# Mutating an antibody Fv against a Paenibacillus ADP-ribose pyrophosphatase

The target was an ADP-ribose pyrophosphatase from Paenibacillus, possibly a single domain of it. The site consisted mostly of loops and strands. All structures and binding outcomes were computed, and none was measured.

Target sequence: MIKEEQPHKYHVLARGVILTDNHLLVAHCIGMDNTFLPGGHVEFHESIRTSLYREINEELGLISEVGPYIGAVEAEHEDEGTYHQEINHIFITKLENADYRKNPESKESHLEFYWIPINEMDRHNLLPQPMRKIIENYINDVEGPFFESTFEEV

Starting Fv: VH: EVKLEESGGGLVQAGGSMKLSCVASGFTFSDYIINWVRQSPEKGLEWVAEIWRERSNYATHYAESVKGRFSISRDDSRSTVYLQMNNLRAEDTGIYYCTRMHPIGKNGEEYWGQGTSVTVSS VL: DIVLTQSPASLAVSPGQRATISCRPSESVLSDRIYFMNWFQQKPGQPPKLLIYAASKLASGVPARFTGSGSGTDFSLNIHPMEEDDIAMYFCQQSKLVHRTFGGGTKLEIK

Predicted complex (target, then binder):
């Protein structure tokens, strides 16, 4: 639903679940209170998988293997008077030679990346919050694909 | 209030060494990435080095012009960042500023110290 | 590194008129739908002061007569109306990459 008085945008995002030794790689925008999965916007003329591969390379300088699709999370937020709605498409993603004891270096000045224990997603405020359920379902071998939403369901 | 106070500048001969310090106050120092930026009349503003937080293993990055000669470090318990400058060249002459990034989304250096002057004589 | 080509090198503007300064990056400064292009003002004897971040957002305490705009490969700083207090050097800066870079600067003077 579009309100004529408020600017609005819709975003399609690709996100990677990167796991090693019971640790999850998260991204953090420096100065914010939350973490999120590595990835970013799907660009025009690019597949979602290609966008995820490209974003990881741009942000980390690393080559990734984008694996199985496990689901999506829809979410909303407001930023300086603009309403944002987003859909996050989530893929299992691998980095070669990952070691949870060494956080990857960022190529972008506003982002840092670090490993968290998989049982500490709440403590590290991983958002959107339903993302945590999708990851938990995957590691507990619940059959997918999964869909979660921050919207209140009727 | 946020304060950044540089010290350690002065006159040095080419090939020599010098160590700059920057003492910070007014914020939780360990939460921030700290930079050195220098300025000269001929080259203008030039980012020199940065040091990241403990969470990022204190990762460091350097401008190509100083890589291998300069070393940035920090002591979070003293809220201090250092710049060790070795094998100094005439083109390293300038005012060296200690800077802290914008608190949300790292959109440039929001806080700057007053600077410390470095003059490298040949 | 991303090279920022800033123009003009010097500009003289009468009080009350518009000053426009251009900055052109050699490659994209866009990440996460944000243009990481910043503008700094430096008055004589002082360190640089942040004016504009994210291409168009005013830093705290900066007067609304300063306007940042642009996208893609063309960014500008506008000052309207020009005041004597605005005599300074102005620099653009990209902060997308950890290897940050600055434009060459523009000296703004009273005509």
């Amino acid at each position: 639903m579009i309100k004529e008085e408020q600017p609005h945008k819709y975003h399609v995002l690709a996100r990677g679940v990167i796991l090693t030794d019971n640790h999850l790689l998260v991204a953090h925008c420096i100065g914010m209170d939350n973490t999120f999965l590595p990835g970013g916007h799907v660009e025009f003329h690019e597949s979602i998988r290609t966008s995820l591969y490209r974003e990881i390379n741009e942000e980390l300088g690393l080559i990734s293997e984008v694996g199985p699709y496990i689901g999506a999370v829809e979410a909303e937020h407001e930023d300086e008077g603009t309403y944002h709605q987003e859909i996050n498409h989530i893929f299992i993603t691998k980095l070669e030679n990952a070691d949870y004891r060494k956080n990857p270096e960022s190529k972008e000045s506003h982002l840092e990346f670090y490993w968290i224990p998989i049982n500490e997603m709440d403590r590290h405020n991983l958002l959107p919050q339903p993302m945590r359920k999708i990851i938990e379902n995957y590691i507990n071998d619940v059959e997918g694909p999964f869909f979660e939403s921050t919207f209140e369901e009727v | 209030e946020v304060k950044l106070e540089e010290s350690g500048g002065g006159l040095v001969q080419a090939g020599g060494s010098m160590k700059l310090s920057c003492v910070a106050s007014g914020f939780t120092f360990s939460d921030y990435i700290i930079n050195w930026v220098r300025q000269s009349p001929e080259k203008g503003l030039e980012w020199v080095a940065e040091i990241w937080r403990e969470r990022s293993n204190y990762a460091t990055h350097y401008a190509e012009s100083v890589k291998g000669r300069f070393s940035i470090s920090r002591d979070d318990s003293r809220s201090t960042v250092y710049l060790q400058m070795n094998n100094l060249r005439a083109e390293d002459t300038g005012i060296y500023y200690c800077t802290r990034m914008h608190p949300i989304g790292k959109n440039g250096e929001e806080y700057w110290g007053q600077g410390t002057s470095v003059t490298v004589s040949s | 590194d991303i090279v920022l080509t800033q123009s003009p090198a010097s500009l003289a503007v009468s009080p009350g008129q518009r000053a426009t300064i251009s900055c052109r990056p050699s490659e994209s400064v866009l990440s996460d739908r944000i243009y990481f292009m910043n503008w700094f003002q430096q008055k004589p004897g002082q360190p640089p002061k942040l004016l504009i971040y994210a291409a168009s957002k005013l830093a705290s305490g900066v007067p609304a007569r300063f306007t940042g705009s642009g996208s893609g490969t063309d960014f500008s700083l506008n000052i309207h109306p020009m005041e004597e207090d605005d005599i300074a050097m102005y620099f653009c800066q990209q902060s997308k990459l950890v290897h940050r870079t600055f434009g060459g600067g523009t000296k703004l003077e009273i005509k």

Numbering runs sequentially along each chain. The site centred on target residues Lys102 to Tyr114 and His28 to Met32. Each round mutated the incumbent, the best design so far.

## Round 1: heavy-chain Ala59→Thr and Ile104→Thr, light-chain Phe36→Tyr

Ala59 rested against target Glu105, Ile104 grazed target Ile30 and Met32, and Phe36 lay against target His110. With these mutations, predicted engagement was worse than the incumbent's.

Thr59 kept its contact, Thr104 stayed peripheral, and Tyr36 added a hydrogen bond to His110, while heavy-chain Trp52 lost its packing on target Ser109. No single mutation could be blamed.

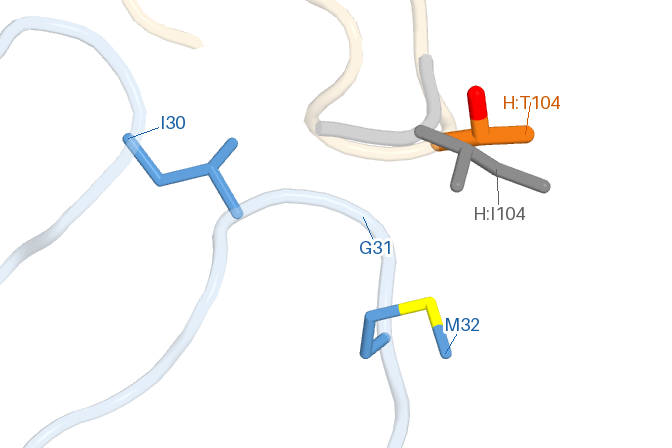
Heavy-chain Ile104→Thr near target Ile30, Gly31 and Met32, with the old side chain gray, the new one orange and target residues blue. Dashes in these pictures mark polar contacts in a single prediction; a bond that most other predictions lack is treated as absent in the text.

## Round 2: heavy-chain Arg53→Gln

Arg53, in CDR-H2, formed a salt bridge with target Glu112. The mutation produced far looser predicted binding than the incumbent showed.

The variant could not be placed reliably on the target. Glutamine is polar but uncharged, so losing the charge pair was the likely cause.

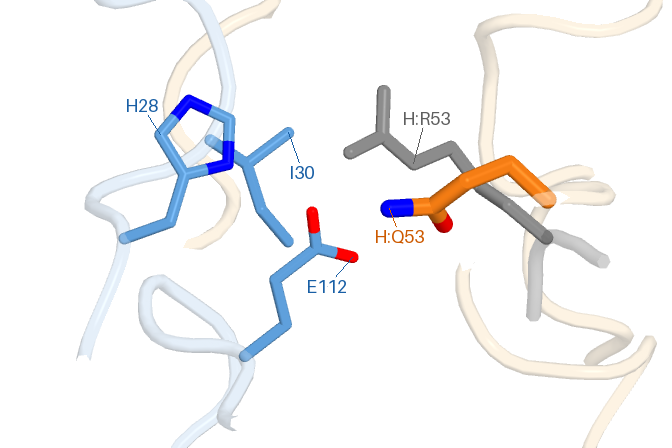
Heavy-chain Arg53→Gln, superposed on the earlier pose, with target His28, Ile30 and Glu112.

## Round 3: heavy-chain Ser56→Met

Ser56, in CDR-H2, only brushed target Glu112. Modelling indicated that methionine left the interface about as strong as before, and the incumbent stayed.

Met56 packed against target Asn103 and Glu112. A hydrophobic side chain probably gained little beside such polar partners.

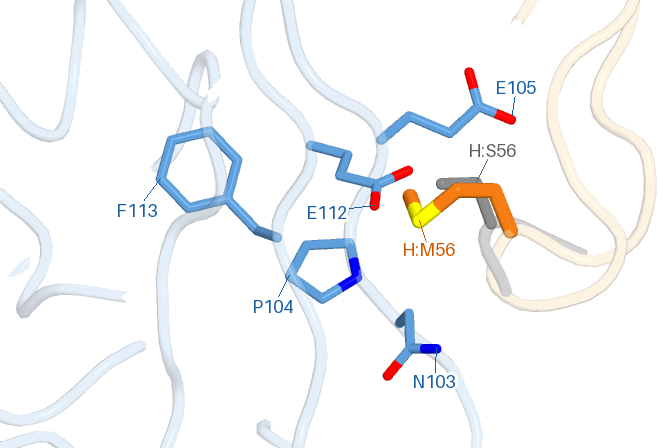
Heavy-chain Ser56→Met with target Asn103, Pro104 and Glu112.

## Round 4: light-chain Lys96→Asn

Lys96, in CDR-L3, made a backbone-to-backbone hydrogen bond with target Ser109. The variant was predicted to be a far worse binder than the incumbent.

No dependable binding orientation emerged. The contacts did not explain this, since asparagine offers the same backbone groups.

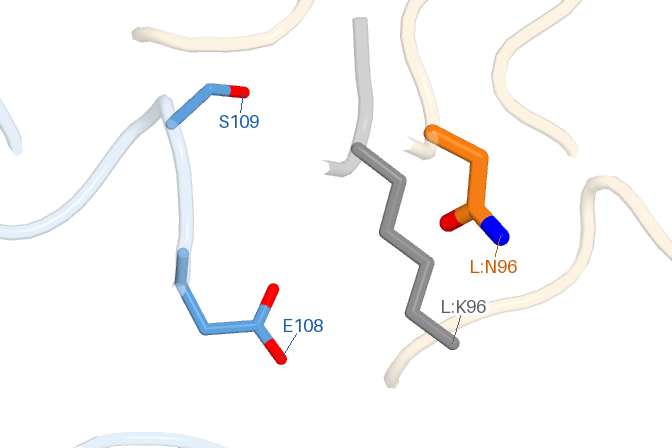
Light-chain Lys96→Asn with target Glu108 and Ser109.

## Round 5: heavy-chain Asn57→Asp

Asn57, in CDR-H2, lay at the fringe of target Lys102 and Asn103. The variant was expected to bind more avidly and became the incumbent.

Asp57 hydrogen-bonded to the backbone of Asn103, and heavy-chain His102 gained a bond to the backbone of target Ile30. A carboxylate is a strong acceptor, and the nearby target lysine may also have favored its charge.

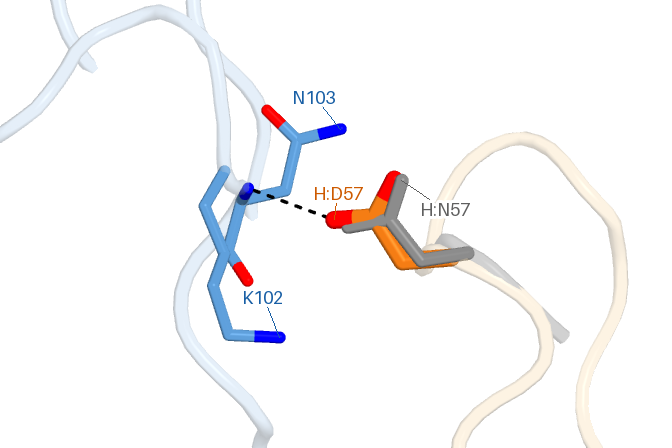
Heavy-chain Asn57→Asp with target Lys102 and Asn103.

## Round 6: light-chain Ser95→Val

Ser95, in CDR-L3, hydrogen-bonded through its backbone to target Ser109. With valine in place, predicted engagement roughly matched the incumbent's, and the mutation was not kept.

The backbone bond survived, suggesting that the serine hydroxyl was dispensable.

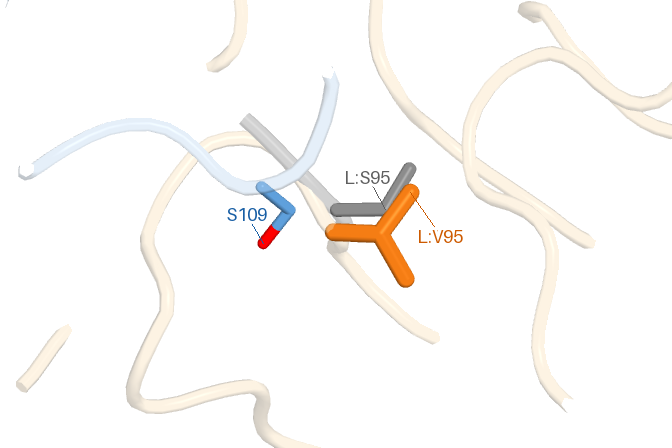
Light-chain Ser95→Val with target Ser109.

## Round 7: heavy-chain Trp52→Arg

Trp52, in CDR-H2, sat against target Ile30, Ser109, Leu111 and Glu112. Arginine produced tighter predicted binding and was carried forward.

Arg52 hydrogen-bonded to the backbone of target Glu108, Ser109 and Leu111 while still packing on Ser109. Heavy-chain His61 gained a bond to target Glu105, although the His102 bond from round 5 disappeared. The guanidinium group probably satisfied backbone carbonyls better than an indole ring could.

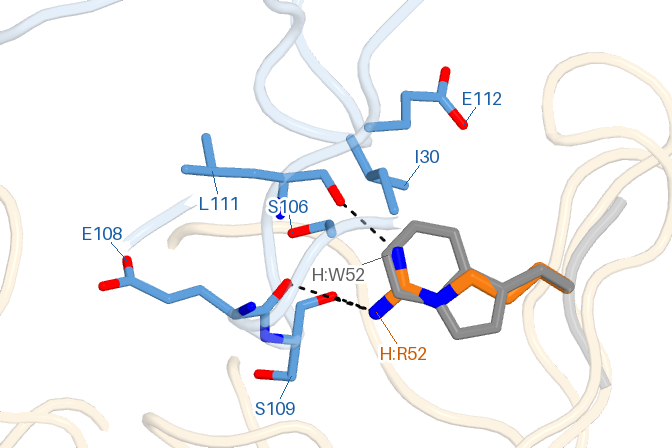
Heavy-chain Trp52→Arg with target Ile30, Glu108, Ser109, Leu111 and Glu112.

## Round 8: heavy-chain Arg52→Trp and Ile104→Leu, light-chain Arg33→Gly

Arg52 held the target backbone at Glu108, Ser109 and Leu111, Ile104 touched target Cys29, and Arg33 leaned on target His41. Modelling indicated a greatly weakened interface, so the incumbent remained.

Trp52 resumed its packing without the backbone bonds, and neither Leu104 nor Gly33 kept a consistent contact. Round 7 implicated the loss of Arg52, though the other mutations may have deepened the drop.

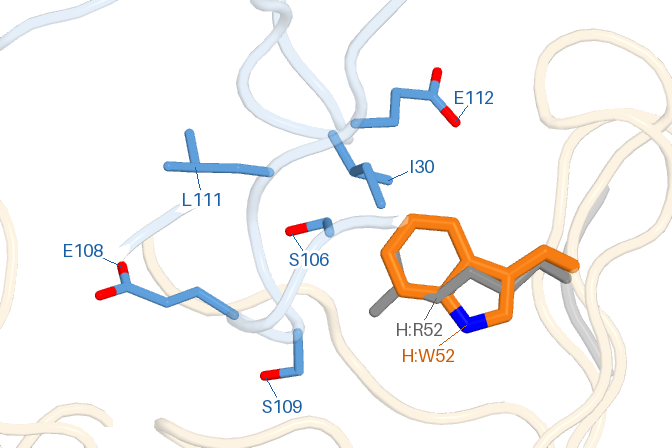
Heavy-chain Arg52→Trp with target Ile30, Glu108, Ser109, Leu111 and Glu112.

## Round 9: heavy-chain Arg52→Gln

Arg52 again began with its bonds to the target backbone. The variant was a worse predicted binder than the incumbent.

Gln52 merely skimmed target Glu112, and a new bond from heavy-chain Arg55 to target His28 did not compensate. Glutamine can donate hydrogen bonds but apparently lacked the reach or charge needed here.

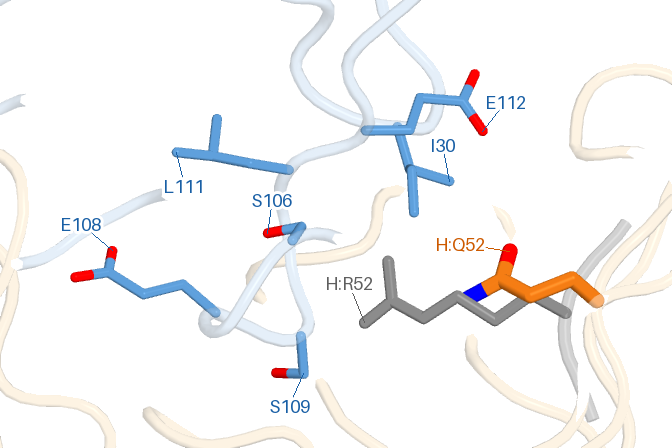
Heavy-chain Arg52→Gln with target Glu108, Ser109, Leu111 and Glu112.

## Round 10: heavy-chain Arg52→Ser, Ser56→His and Pro103→Arg

Arg52 gripped the target backbone, Ser56 by now hydrogen-bonded to target Glu112, and Pro103 rested on target Ile30. The variant was expected to bind less avidly than the incumbent.

Ser52 made no lasting contact, and light-chain Val98 lost its packing on target Lys107 and Glu108. His56 packed on target Asn103 and Glu112 and bonded to the backbone of Pro104 and Phe113, while Arg103 stayed on Ile30. Losing Arg52 plausibly outweighed these gains, but its share was not isolated.

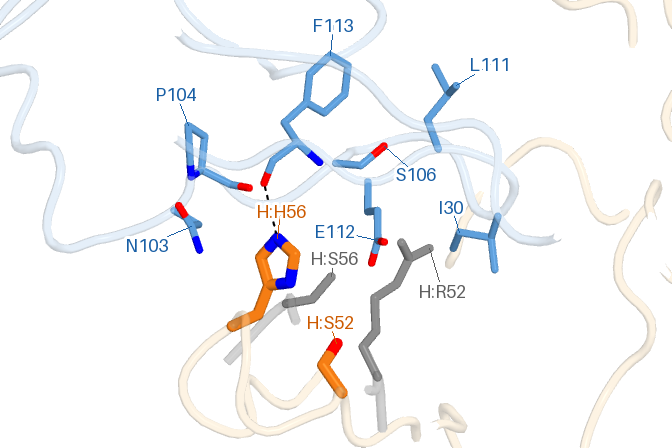
Heavy-chain Arg52→Ser and Ser56→His with target Asn103, Pro104, Leu111, Glu112 and Phe113.

## Round 11: heavy-chain Arg55→Ile, Asp57→Asn and Ile104→Leu

Arg55 bonded through its backbone to target Asn103, packed on target Glu112 and Tyr114, and hydrogen-bonded to Tyr114. Asp57 now only grazed Asn103, and Ile104 touched target Cys29. With these mutations, predicted engagement was about equal to that of the incumbent, which stayed.

Ile55 preserved the backbone bond and tyrosine packing, which may be what mattered there. Asn57 and Leu104 were marginal. Light-chain Asp32 gained bonds to target His41, perhaps offsetting bonds lost by heavy-chain Arg52 and Ser56.

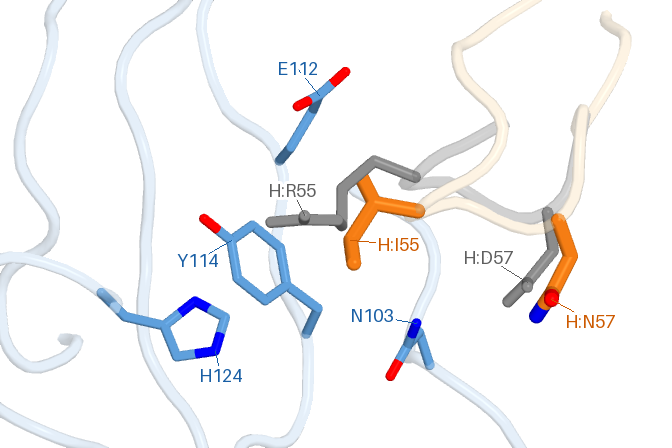
Heavy-chain Arg55→Ile and Asp57→Asn with target Asn103, Glu112 and Tyr114.

## Round 12: light-chain Lys96→Asp

Lys96 still paired its backbone with that of target Ser109. Aspartate produced far looser predicted binding than the incumbent showed.

As with asparagine, the complex could not be modelled with confidence. Both residues are short and lack positive charge, so lysine may have supported the loop's shape or complemented nearby target Glu108. The backbone contact alone established neither explanation.

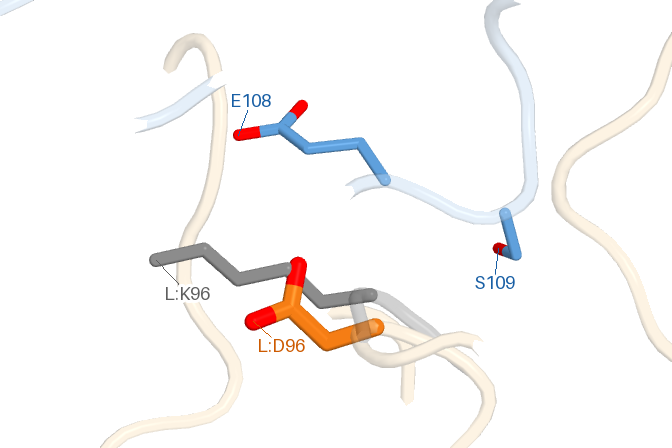
Light-chain Lys96→Asp with target Glu108 and Ser109.

## Round 13: heavy-chain Arg55→Ile and Asp57→Asn, light-chain Arg33→Gly

Arg55 contacted target Asn103, Glu112 and Tyr114, Asp57 brushed Asn103, and Arg33 lay on target His41. Modelling indicated an interface of similar strength, and the incumbent was retained.

Ile55 and Asn57 behaved as in round 11, Gly33 lost contact, and the bond from heavy-chain Ser56 to Glu112 vanished. Arg33 thus seemed to contribute little, and the benefit of Asp57 may have depended on context.

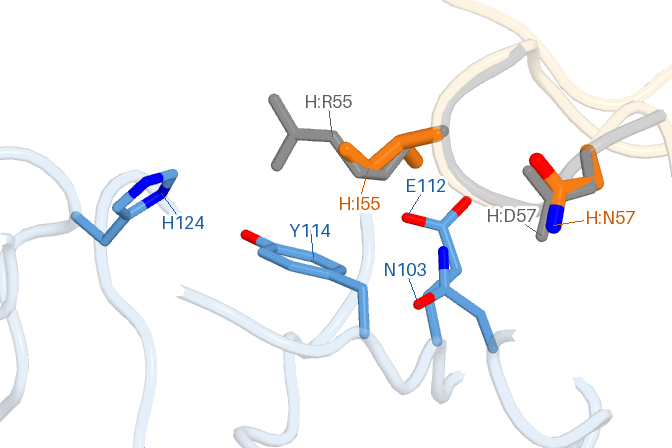
Heavy-chain Arg55→Ile and Asp57→Asn with target Asn103, Glu112 and Tyr114.

## Round 14: heavy-chain Pro103→Thr

Pro103, in CDR-H3, packed against target Ile30. The variant was a better predicted binder and replaced the incumbent.

Thr103 kept that packing, while heavy-chain Arg52 lost its packing on target Ser109 and light-chain Asp32 sat near the like-charged target Glu108. These contacts did not explain the gain, though removing proline's backbone constraint may have helped.

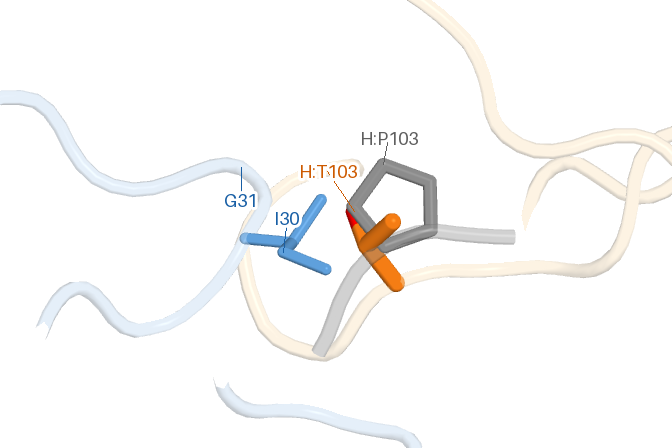
Heavy-chain Pro103→Thr with target Ile30 and Gly31.

## Round 15: heavy-chain Ile104→Leu and Gly105→Asp, light-chain Arg33→Glu

Ile104 and Gly105 skirted the target loop from Ile30 to Met32. Arg33, in CDR-L1, hydrogen-bonded to target His11 and packed on His11 and His41. The variant was expected to bind more avidly than the incumbent and was adopted.

Leu104 stayed peripheral, and Asp105 packed on target Gly31 and Met32. Glu33 retained the histidine contacts and added a salt bridge to target Lys9. Both the charge pairing and the added packing may have helped, but neither was tested alone.

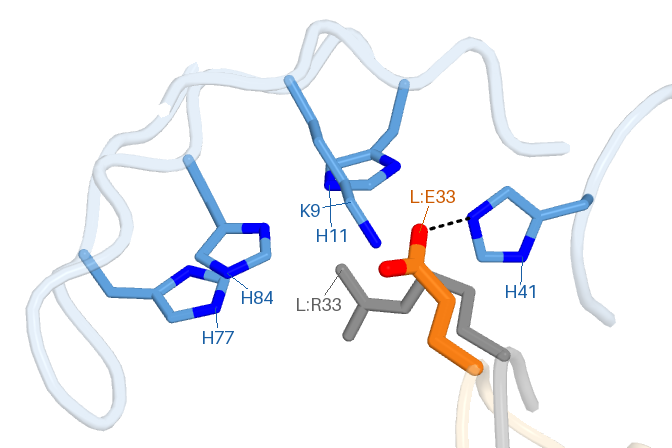
Light-chain Arg33→Glu with target Lys9, His11 and His41.

## The final design

The round 15 variant was the best overall, with a confidently modelled interface and far better predicted binding than the starting Fv. It carried heavy-chain Trp52→Arg, Asn57→Asp, Pro103→Thr, Ile104→Leu and Gly105→Asp, and light-chain Arg33→Glu.

Final Fv: VH: EVKLEESGGGLVQAGGSMKLSCVASGFTFSDYIINWVRQSPEKGLEWVAEIRRERSDYATHYAESVKGRFSISRDDSRSTVYLQMNNLRAEDTGIYYCTRMHTLDKNGEEYWGQGTSVTVSS VL: DIVLTQSPASLAVSPGQRATISCRPSESVLSDEIYFMNWFQQKPGQPPKLLIYAASKLASGVPARFTGSGSGTDFSLNIHPMEEDDIAMYFCQQSKLVHRTFGGGTKLEIK

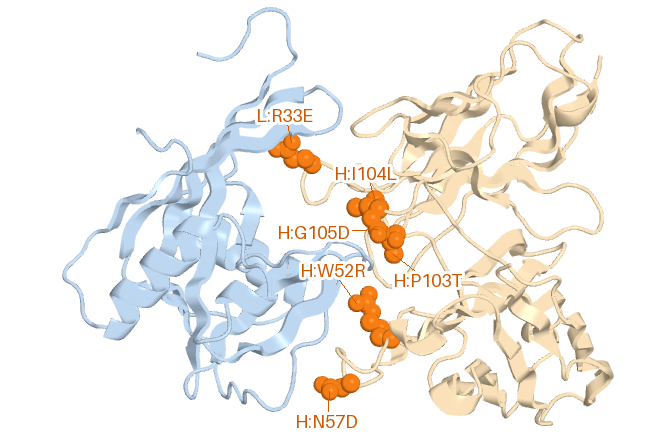
The final complex, with the target pale blue, the binder pale orange and side chains that differ from the start as orange spheres.

## What the target wants from a binder

The predictions favored long, positively charged side chains facing the target stretch from Glu108 to Glu112. Heavy-chain Arg52 bonded to its backbone, heavy-chain Arg53 paired with Glu112, and light-chain Lys96 seemed necessary despite showing only a backbone contact. Every variant that replaced one of these fared worse, so aromatic or shorter polar residues at heavy-chain 52, glutamine at heavy-chain 53, and asparagine or aspartate at light-chain 96 are best avoided.

Around this core, the predictions favored threonine over proline at heavy-chain 103, against target Ile30, and less consistently aspartate at heavy-chain 57, beside target Asn103. Glutamate at light-chain 33, facing target Lys9, and aspartate at heavy-chain 105 were supported only as part of a combination. Hydrophobic replacements at heavy-chain 55 and 56 and light-chain 95 appeared tolerated but brought no predicted gain.